The target was a bacterial protein of the TfoX/Sxy family, or possibly one domain of it. The site was a set of strands and loops, with a hydrophobic patch bordered by charged side chains. No binding data from experiments enter this account: structures and outcomes alike were computed.

The target sequence: MDTAERYATVVKALRRSRGVTTDAKGGFGTGALKTNDRIFAMLASGDRFVVKLPRSRVDALVDAGEGERYDPRHDGRLMKEWLVVGSRDGARWLALAKEALQFVRG

The starting binder, a nanobody numbered sequentially along its chain: EVQLLESGGGLVQPGGSLRLSCAASGRLSNLLLVAWFRQAPGKERELVSEIFDDGDTAYADSVKGRFTISRDNSKNTLYLQMNSLKPEDTAVYYCNALREGGGRQYDYWGQGTLVTVSS

Predicted complex (target, then binder):
Amino acid sequence: MDTAERYATVVKALRRSRGVTTDAKGGFGTGALKTNDRIFAMLASGDRFVVKLPRSRVDALVDAGEGERYDPRHDGRLMKEWLVVGSRDGARWLALAKEALQFVRG
Amino acid sequence: EVQLLESGGGLVQPGGSLRLSCAASGRLSNLLLVAWFRQAPGKERELVSEIFDDGDTAYADSVKGRFTISRDNSKNTLYLQMNSLKPEDTAVYYCNALREGGGRQYDYWGQGTLVTVSS
């Protein structure tokens, strides 16, 4: 299963959850996942799955070797509350996306 | 498609202040990053400041403490408050927005607004 297909399964699982929306431009399952008009998960350039999590959670996951901090401009400016997920497992992606949803939802 | 239009540039004396605005045609909340860049004559374009979707900000060392980036999502507008301006701040200032989607990155640029700081 390729990265776009894996992300689309995460979108399909979450799009009907209360308050979850997606930017459907460019086709089904390609837009960022949002709640309260804030992004919590997305497929970023370079086929990277990125989720918004509390800083302490990002730190713990990076320290555990489960991902890296997100650098959207590739210029060494690392975002503190975004994780590039290391796993290629769709169930893990969905679990982290749900965690991200709870964080951004408040 | 996002369109960006800067305003607020002009001529100002050293030590003066200006506030730049960038009106966006798309929703700013749909963008991962919004930023100000500048380009002085004969130089490469450089990042001045950026604001992330969570409100966290970053600044170039040369402008820290003098410039403040902000945004108003209800007005779809990005701002740059520039205080204590110096001749070396003279440049064309560009609004920039970064969007991710479908494994691709999309960069949007305004046409720029000229800031001249002259003694």

At the outset, the binder's CDR1 loop placed Leu32 on the target's Met42, Tyr70, Pro72 and Trp82. CDR2 made salt bridges to the target's Lys52 and Arg73, and CDR3 lay along its Thr30 and Met42 to Ser45. Every substitution was made in the binder, on the running best, and judged against it.

The first design had glutamate in place of Asp56, a CDR2 residue with no steady target contact. The modelled interaction got stronger, and this became the running best. Glu56 only grazed the target's Lys80. Its longer reach may have brought opposite charges closer, but so faint a contact explains little.

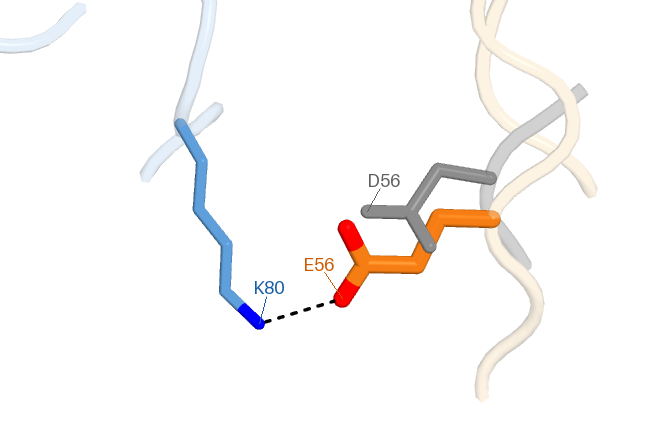
Glutamate in place of Asp56 near the target's Lys80, with the old side chain gray, the new one orange and target residues blue. These views use one predicted model apiece and draw its polar contacts as dashes; a bond that most other predictions lack is treated as absent in the text.

Next came valine in place of Leu33, glutamine in place of Glu56 and isoleucine in place of Gly103. The old residues had respectively rested on the target's Pro72, grazed its Lys80 and made a backbone-to-backbone hydrogen bond with its Leu43. The combination was predicted to diminish binding and was dropped. Val33 kept its contact and Gln56 stayed peripheral, but Ile103 lost the backbone bond, a plausible source of the cost.

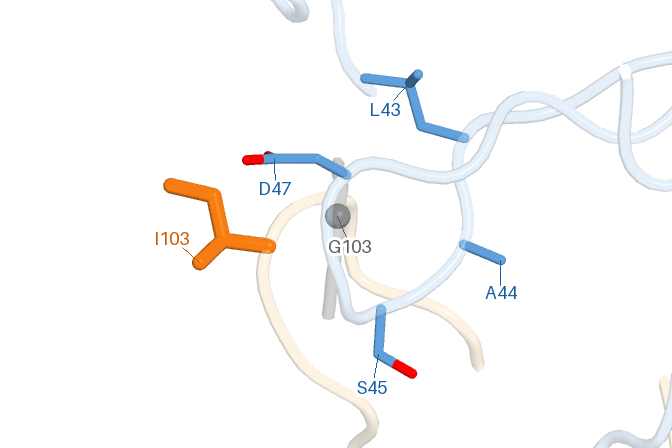
Isoleucine in place of Gly103, beside the target's Leu43, Ala44, Ser45 and Asp47.

Another design put tyrosine in place of Ala58, valine in place of Gly101 and arginine in place of Gln105. Ala58 had no steady partner, Gly101 brushed the target's Thr30 and Leu43, and Gln105 hydrogen-bonded to the backbone of its Pro72. The set was predicted to be advantageous and was carried forward. Tyr58 now lay against the target's Arg77 and Val101 against its Lys25, while Arg105 kept the bond despite the like charge of the target's Arg73 nearby. Added packing probably helped, though no one substitution could be credited.

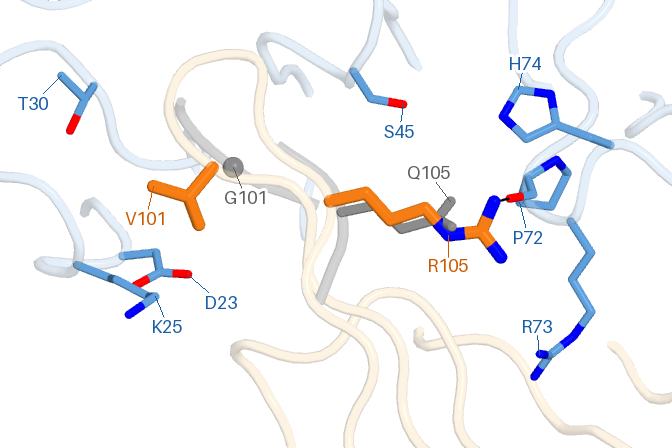
Valine in place of Gly101 and arginine in place of Gln105, with the target's Lys25, Thr30, Pro72 and Arg73.

In CDR3, threonine in place of Gly103 was paired with isoleucine in place of Tyr106. The glycine had bonded to the target's Leu43, and the tyrosine had leaned on its Lys25. The modelled interaction got much weaker, so neither stayed. Thr103 met the target's Asp47 but lost the backbone bond, while Ile106 and Val101 both lacked contact with Lys25. The loop seemed to have loosened at two points.

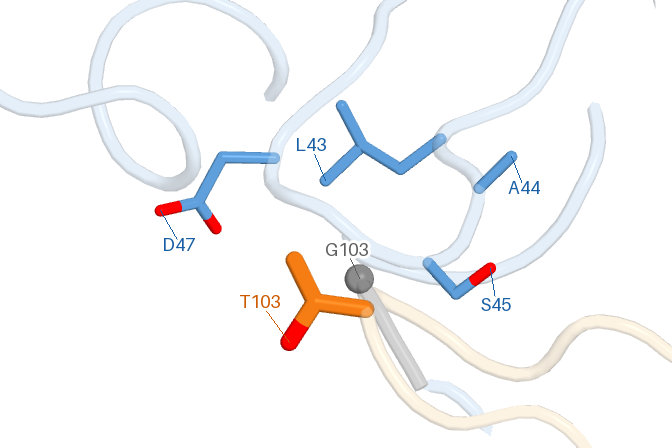
Threonine in place of Gly103, beside the target's Leu43 to Ser45 and Asp47.

Then came alanine in place of Leu33, which sat on the target's Pro72, and tyrosine in place of Asp54, which formed a salt bridge with its Lys52. This was predicted to be severely damaging and was discarded. No reliable binding arrangement emerged, so new contacts could not be read. Removing a hydrophobic contact and a charge pair together may have been too much.

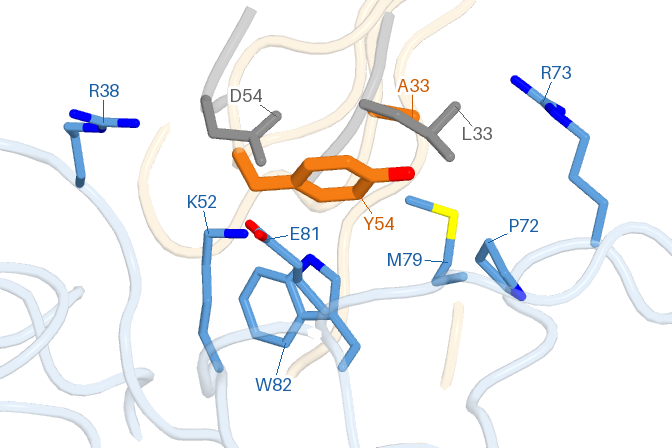
Alanine in place of Leu33 and tyrosine in place of Asp54, laid onto the earlier pose near the target's Lys52, Pro72 and Arg73.

Arginine in place of Ser29 was tried with histidine in place of Asn96. The serine had hydrogen-bonded to the target's Lys34 and Asp37, and the asparagine to its Arg73. Predicted binding diminished, leaving the running best unchanged. His96 kept its bond, and Arg29 gained a salt bridge to Asp37 but gave up Lys34. A small hydroxyl may suit a spot between opposite charges better than a long cation does.

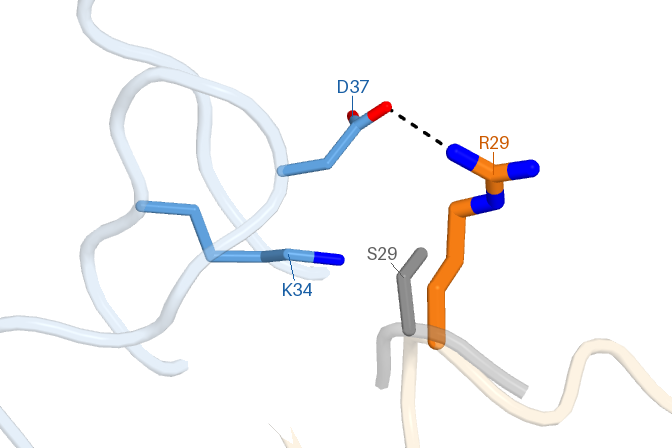
Arginine in place of Ser29, with the target's Lys34 and Asp37.

The following design had tryptophan in place of Phe52, which touched the target's Pro72 and Met79, and serine in place of Gly103, the partner of its Leu43. The pair was predicted to be tolerated, without a gain, and was not adopted. Trp52 reached further, to the target's Tyr70 and Trp82. Ser103 traded the backbone bond for a hydrogen bond to the target's Asp47. Gains and losses may have cancelled.

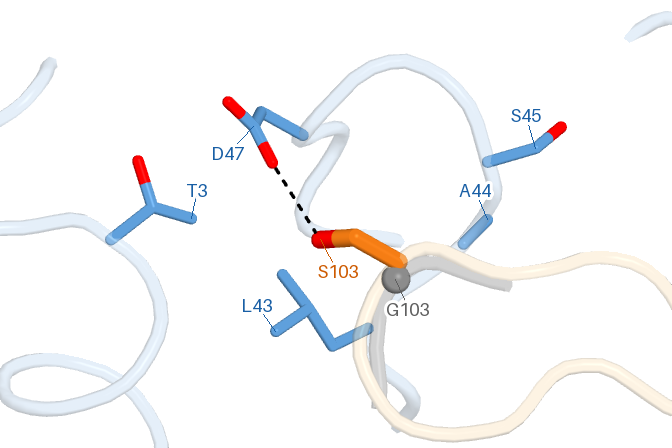
Serine in place of Gly103, near the target's Leu43 to Ser45 and Asp47.

Three CDR3 substitutions came together: phenylalanine in place of Arg99, and threonine in place of both Val101 and Gly103. Arg99 had made a salt bridge with the target's Asp23, Val101 had touched its Lys25, and Gly103 had bonded to its Leu43. The modelled interaction weakened sharply, and the design was set aside. The binder shifted, Phe99 found no steady partner, and Thr103 barely reached the target, although Thr101 bonded to the backbone of the target's Thr30. Losing the salt bridge likely compounded the disturbance at 103.

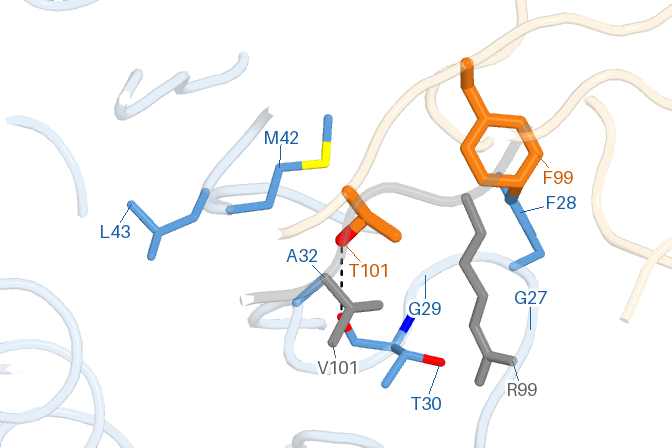
Phenylalanine in place of Arg99 and threonine in place of Val101, near the target's Gly27 to Thr30, Met42 and Leu43.

At the hydrophobic patch, phenylalanine went in place of Leu32 and tyrosine in place of Phe52. The leucine had covered the target's Met42, Tyr70 and Trp82, and the old phenylalanine its Pro72 and Met79. These substitutions were predicted to boost binding and entered the running best. Phe32 spanned all five of those residues, while Tyr52 kept Met79 and hydrogen-bonded to the target's Arg77. A broad ring at 32 probably filled the patch better than leucine.

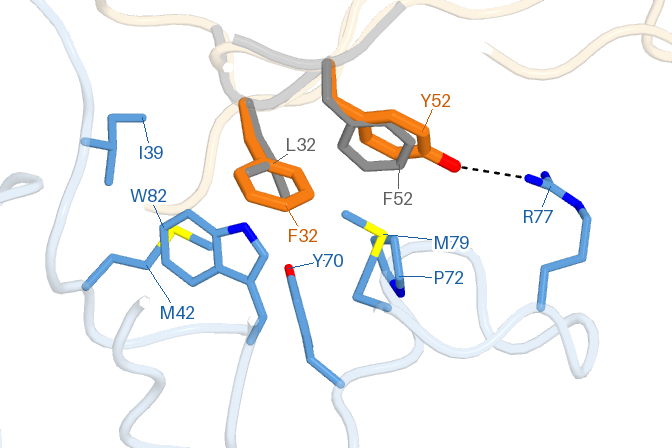
Phenylalanine in place of Leu32 and tyrosine in place of Phe52, with the target's Met42, Tyr70, Pro72, Arg77, Met79 and Trp82.

Leucine in place of Ala35, which grazed the target's Arg73, accompanied alanine in place of Gly102, whose backbone bonded to its Thr30. The modelled interaction got weaker, and both were dropped. Each new side chain packed against its existing neighbour, yet the binder's Phe32, Leu33 and Phe37 each lost a contact. The extra bulk may have displaced better packing.

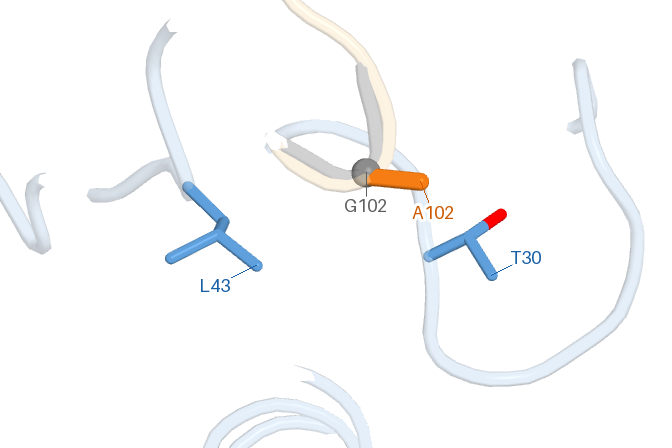
Alanine in place of Gly102, with the target's Thr30 and Leu43.

One design carried only phenylalanine in place of Arg105, which hydrogen-bonded to the backbone of the target's Pro72. It was predicted to be highly damaging and was not kept. The binder could no longer be placed with confidence. Glutamine and arginine had both served here, suggesting that a flexible polar side chain fitted where a rigid ring did not.

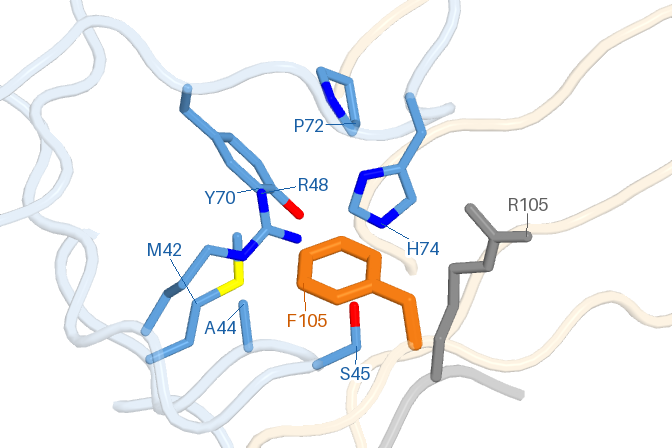
Phenylalanine in place of Arg105, laid onto the earlier pose near the target's Tyr70, Pro72 and His74.

Glutamine in place of Ser29 was combined with tyrosine in place of Gly103. Those positions had bonded to the target's Lys34 and Asp37, and to its Leu43, respectively. Predicted binding fell steeply, and the running best stood. Gln29 still reached both partners, whereas Tyr103 lay against the target's Ala4 and Leu43 without the backbone bond, making it the likelier cause.

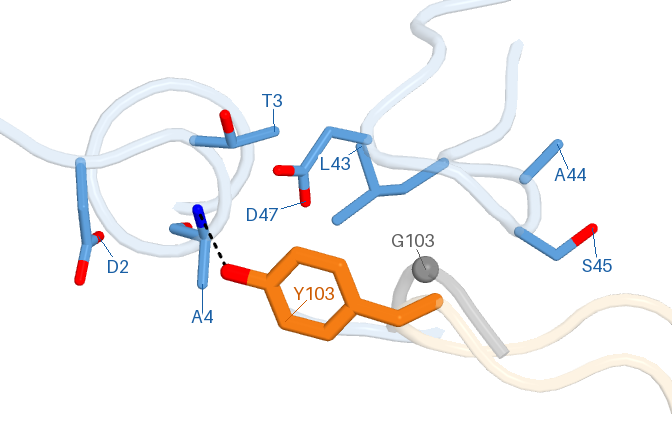
Tyrosine in place of Gly103, among the target's Ala4, Leu43, Ser45 and Asp47.

Phenylalanine in place of Glu100 was tested alone. The glutamate had packed against the target's Met42 and Ala44 and hydrogen-bonded to its Tyr70 and Ser45 backbone. The modelled interaction was essentially unchanged, so glutamate stayed. Phe100 covered Met42, Ala44 and Ser45, perhaps making up in packing for the missing bonds. The binder's Arg105 also lost its bond to the target's Pro72, so that bond alone seemed unable to explain the sensitivity of position 105.

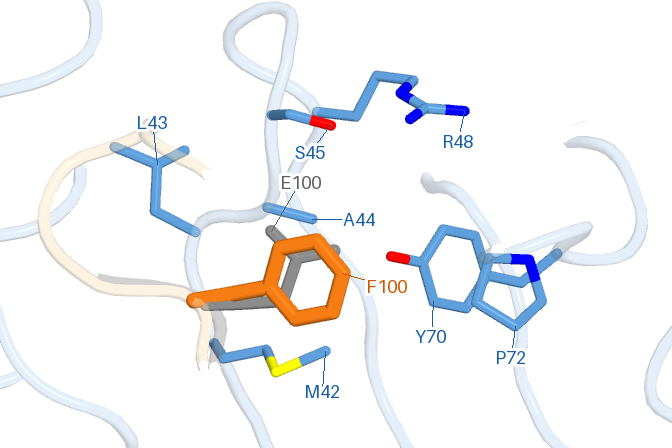
Phenylalanine in place of Glu100, with the target's Met42, Ala44, Ser45 and Tyr70.

Isoleucine then went in place of both Phe32, on the hydrophobic patch, and Asp54, paired with the target's Lys52. The design was predicted to be damaging and was abandoned. The binder moved: Ile54 took over much of the patch, Ile32 was left barely in contact, and the binder's Ser29 lost its hydrogen bonds. The ring and the charge pair had probably helped hold the loops in register.

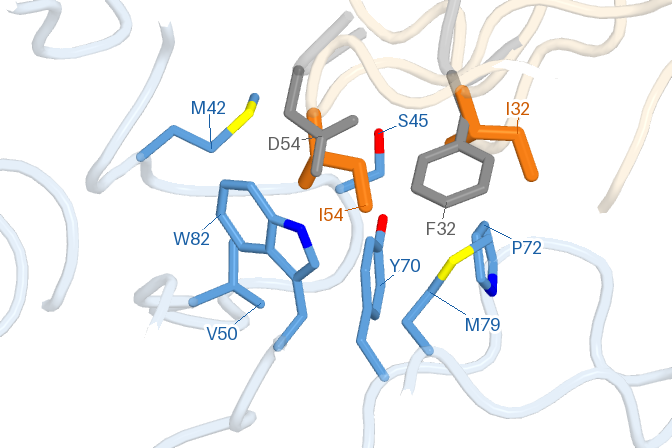
Isoleucine in place of Phe32 and Asp54, with the old binder laid onto the new pose near the target's Met42, Tyr70, Met79 and Trp82.

Valine in place of Gly103, the backbone partner of the target's Leu43, was another single substitution. The modelled interaction got far weaker, and glycine was retained. Val103 touched the target's Asp47 but lost the backbone bond. This isolated the position: a branched side chain apparently kept the two backbones apart, while serine had perhaps escaped by being small and finding another bond.

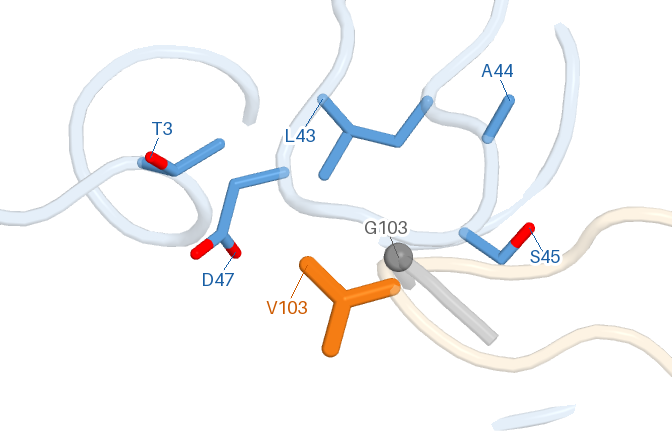
Valine in place of Gly103, beside the target's Leu43 to Ser45 and Asp47.

In CDR2, phenylalanine returned in place of Tyr52, with asparagine in place of Asp53. The tyrosine had contacted the target's Arg77 and Met79, and the aspartate had bonded to the backbone of its Ile39. The pair was predicted to boost binding and became the running best. Phe52 kept only Met79, while Asn53 preserved the bond and settled against the target's Arg38 and Ile39. A neutral amide may be easier to bury there than a carboxylate, though neither substitution was tested alone.

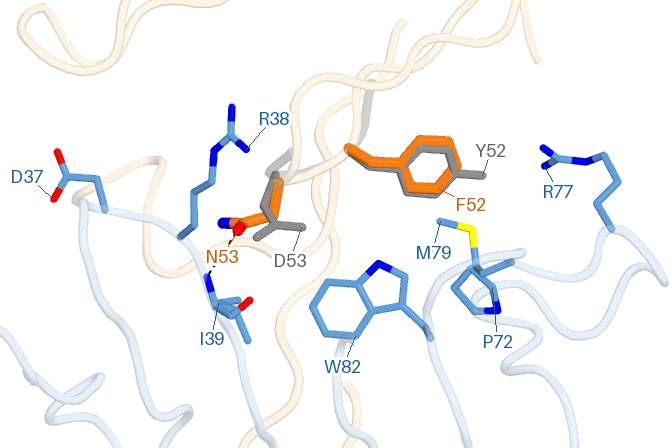
Phenylalanine in place of Tyr52 and asparagine in place of Asp53, with the target's Arg38, Ile39, Arg77 and Met79.

A further design had phenylalanine in place of Leu31, which skimmed the target's Ile39, and leucine in place of Phe52, which rested on its Met79. Both together were predicted to be tolerated but no better, and were not taken up. Each new residue made the same contact as the old, suggesting that position 52 did not need a ring.

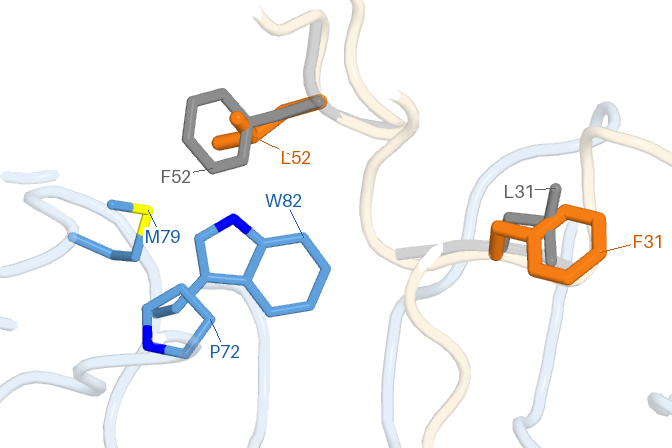
Leucine in place of Phe52 and phenylalanine in place of Leu31, with the target's Pro72, Met79 and Trp82.

The best design overall was therefore the one that introduced Asn53, and it also carried Phe32, Glu56, Tyr58, Val101 and Arg105. Its interface was modelled with confidence, and its predicted binding was far stronger than at the start.

Its sequence: EVQLLESGGGLVQPGGSLRLSCAASGRLSNLFLVAWFRQAPGKERELVSEIFNDGETYYADSVKGRFTISRDNSKNTLYLQMNSLKPEDTAVYYCNALREVGGRRYDYWGQGTLVTVSS

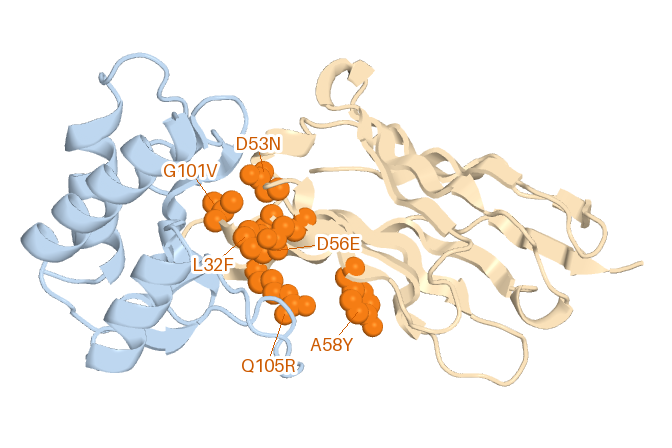
The final complex, with the target pale blue, the binder pale orange and side chains that differ from the start as orange spheres.

The predictions favored a binder with an aromatic ring at 32 on the target's Met42, Tyr70, Pro72, Met79 and Trp82, flanked by hydrophobic side chains at 33 and 52. Around that core they favored the binder's Ser29 at the target's Lys34, Asn53 at its Ile39, Val101 and Tyr106 at its Lys25, and a flexible polar residue at 105 near its Pro72. The best design also kept salt bridges from its Glu50, Asp54 and Arg99 to the target's Arg73, Lys52 and Asp23. Much of this rested on combined substitutions, and positions 52 and 100 accepted some variety.

The predictions argued most clearly against a branched or bulky residue at binder position 103 and phenylalanine at 105, and more tentatively against removing the charges at 54 and 99. Above all, they favored keeping Gly103, along with Gly102, so that the CDR3 backbone could bond directly to the target's Leu43 and Thr30.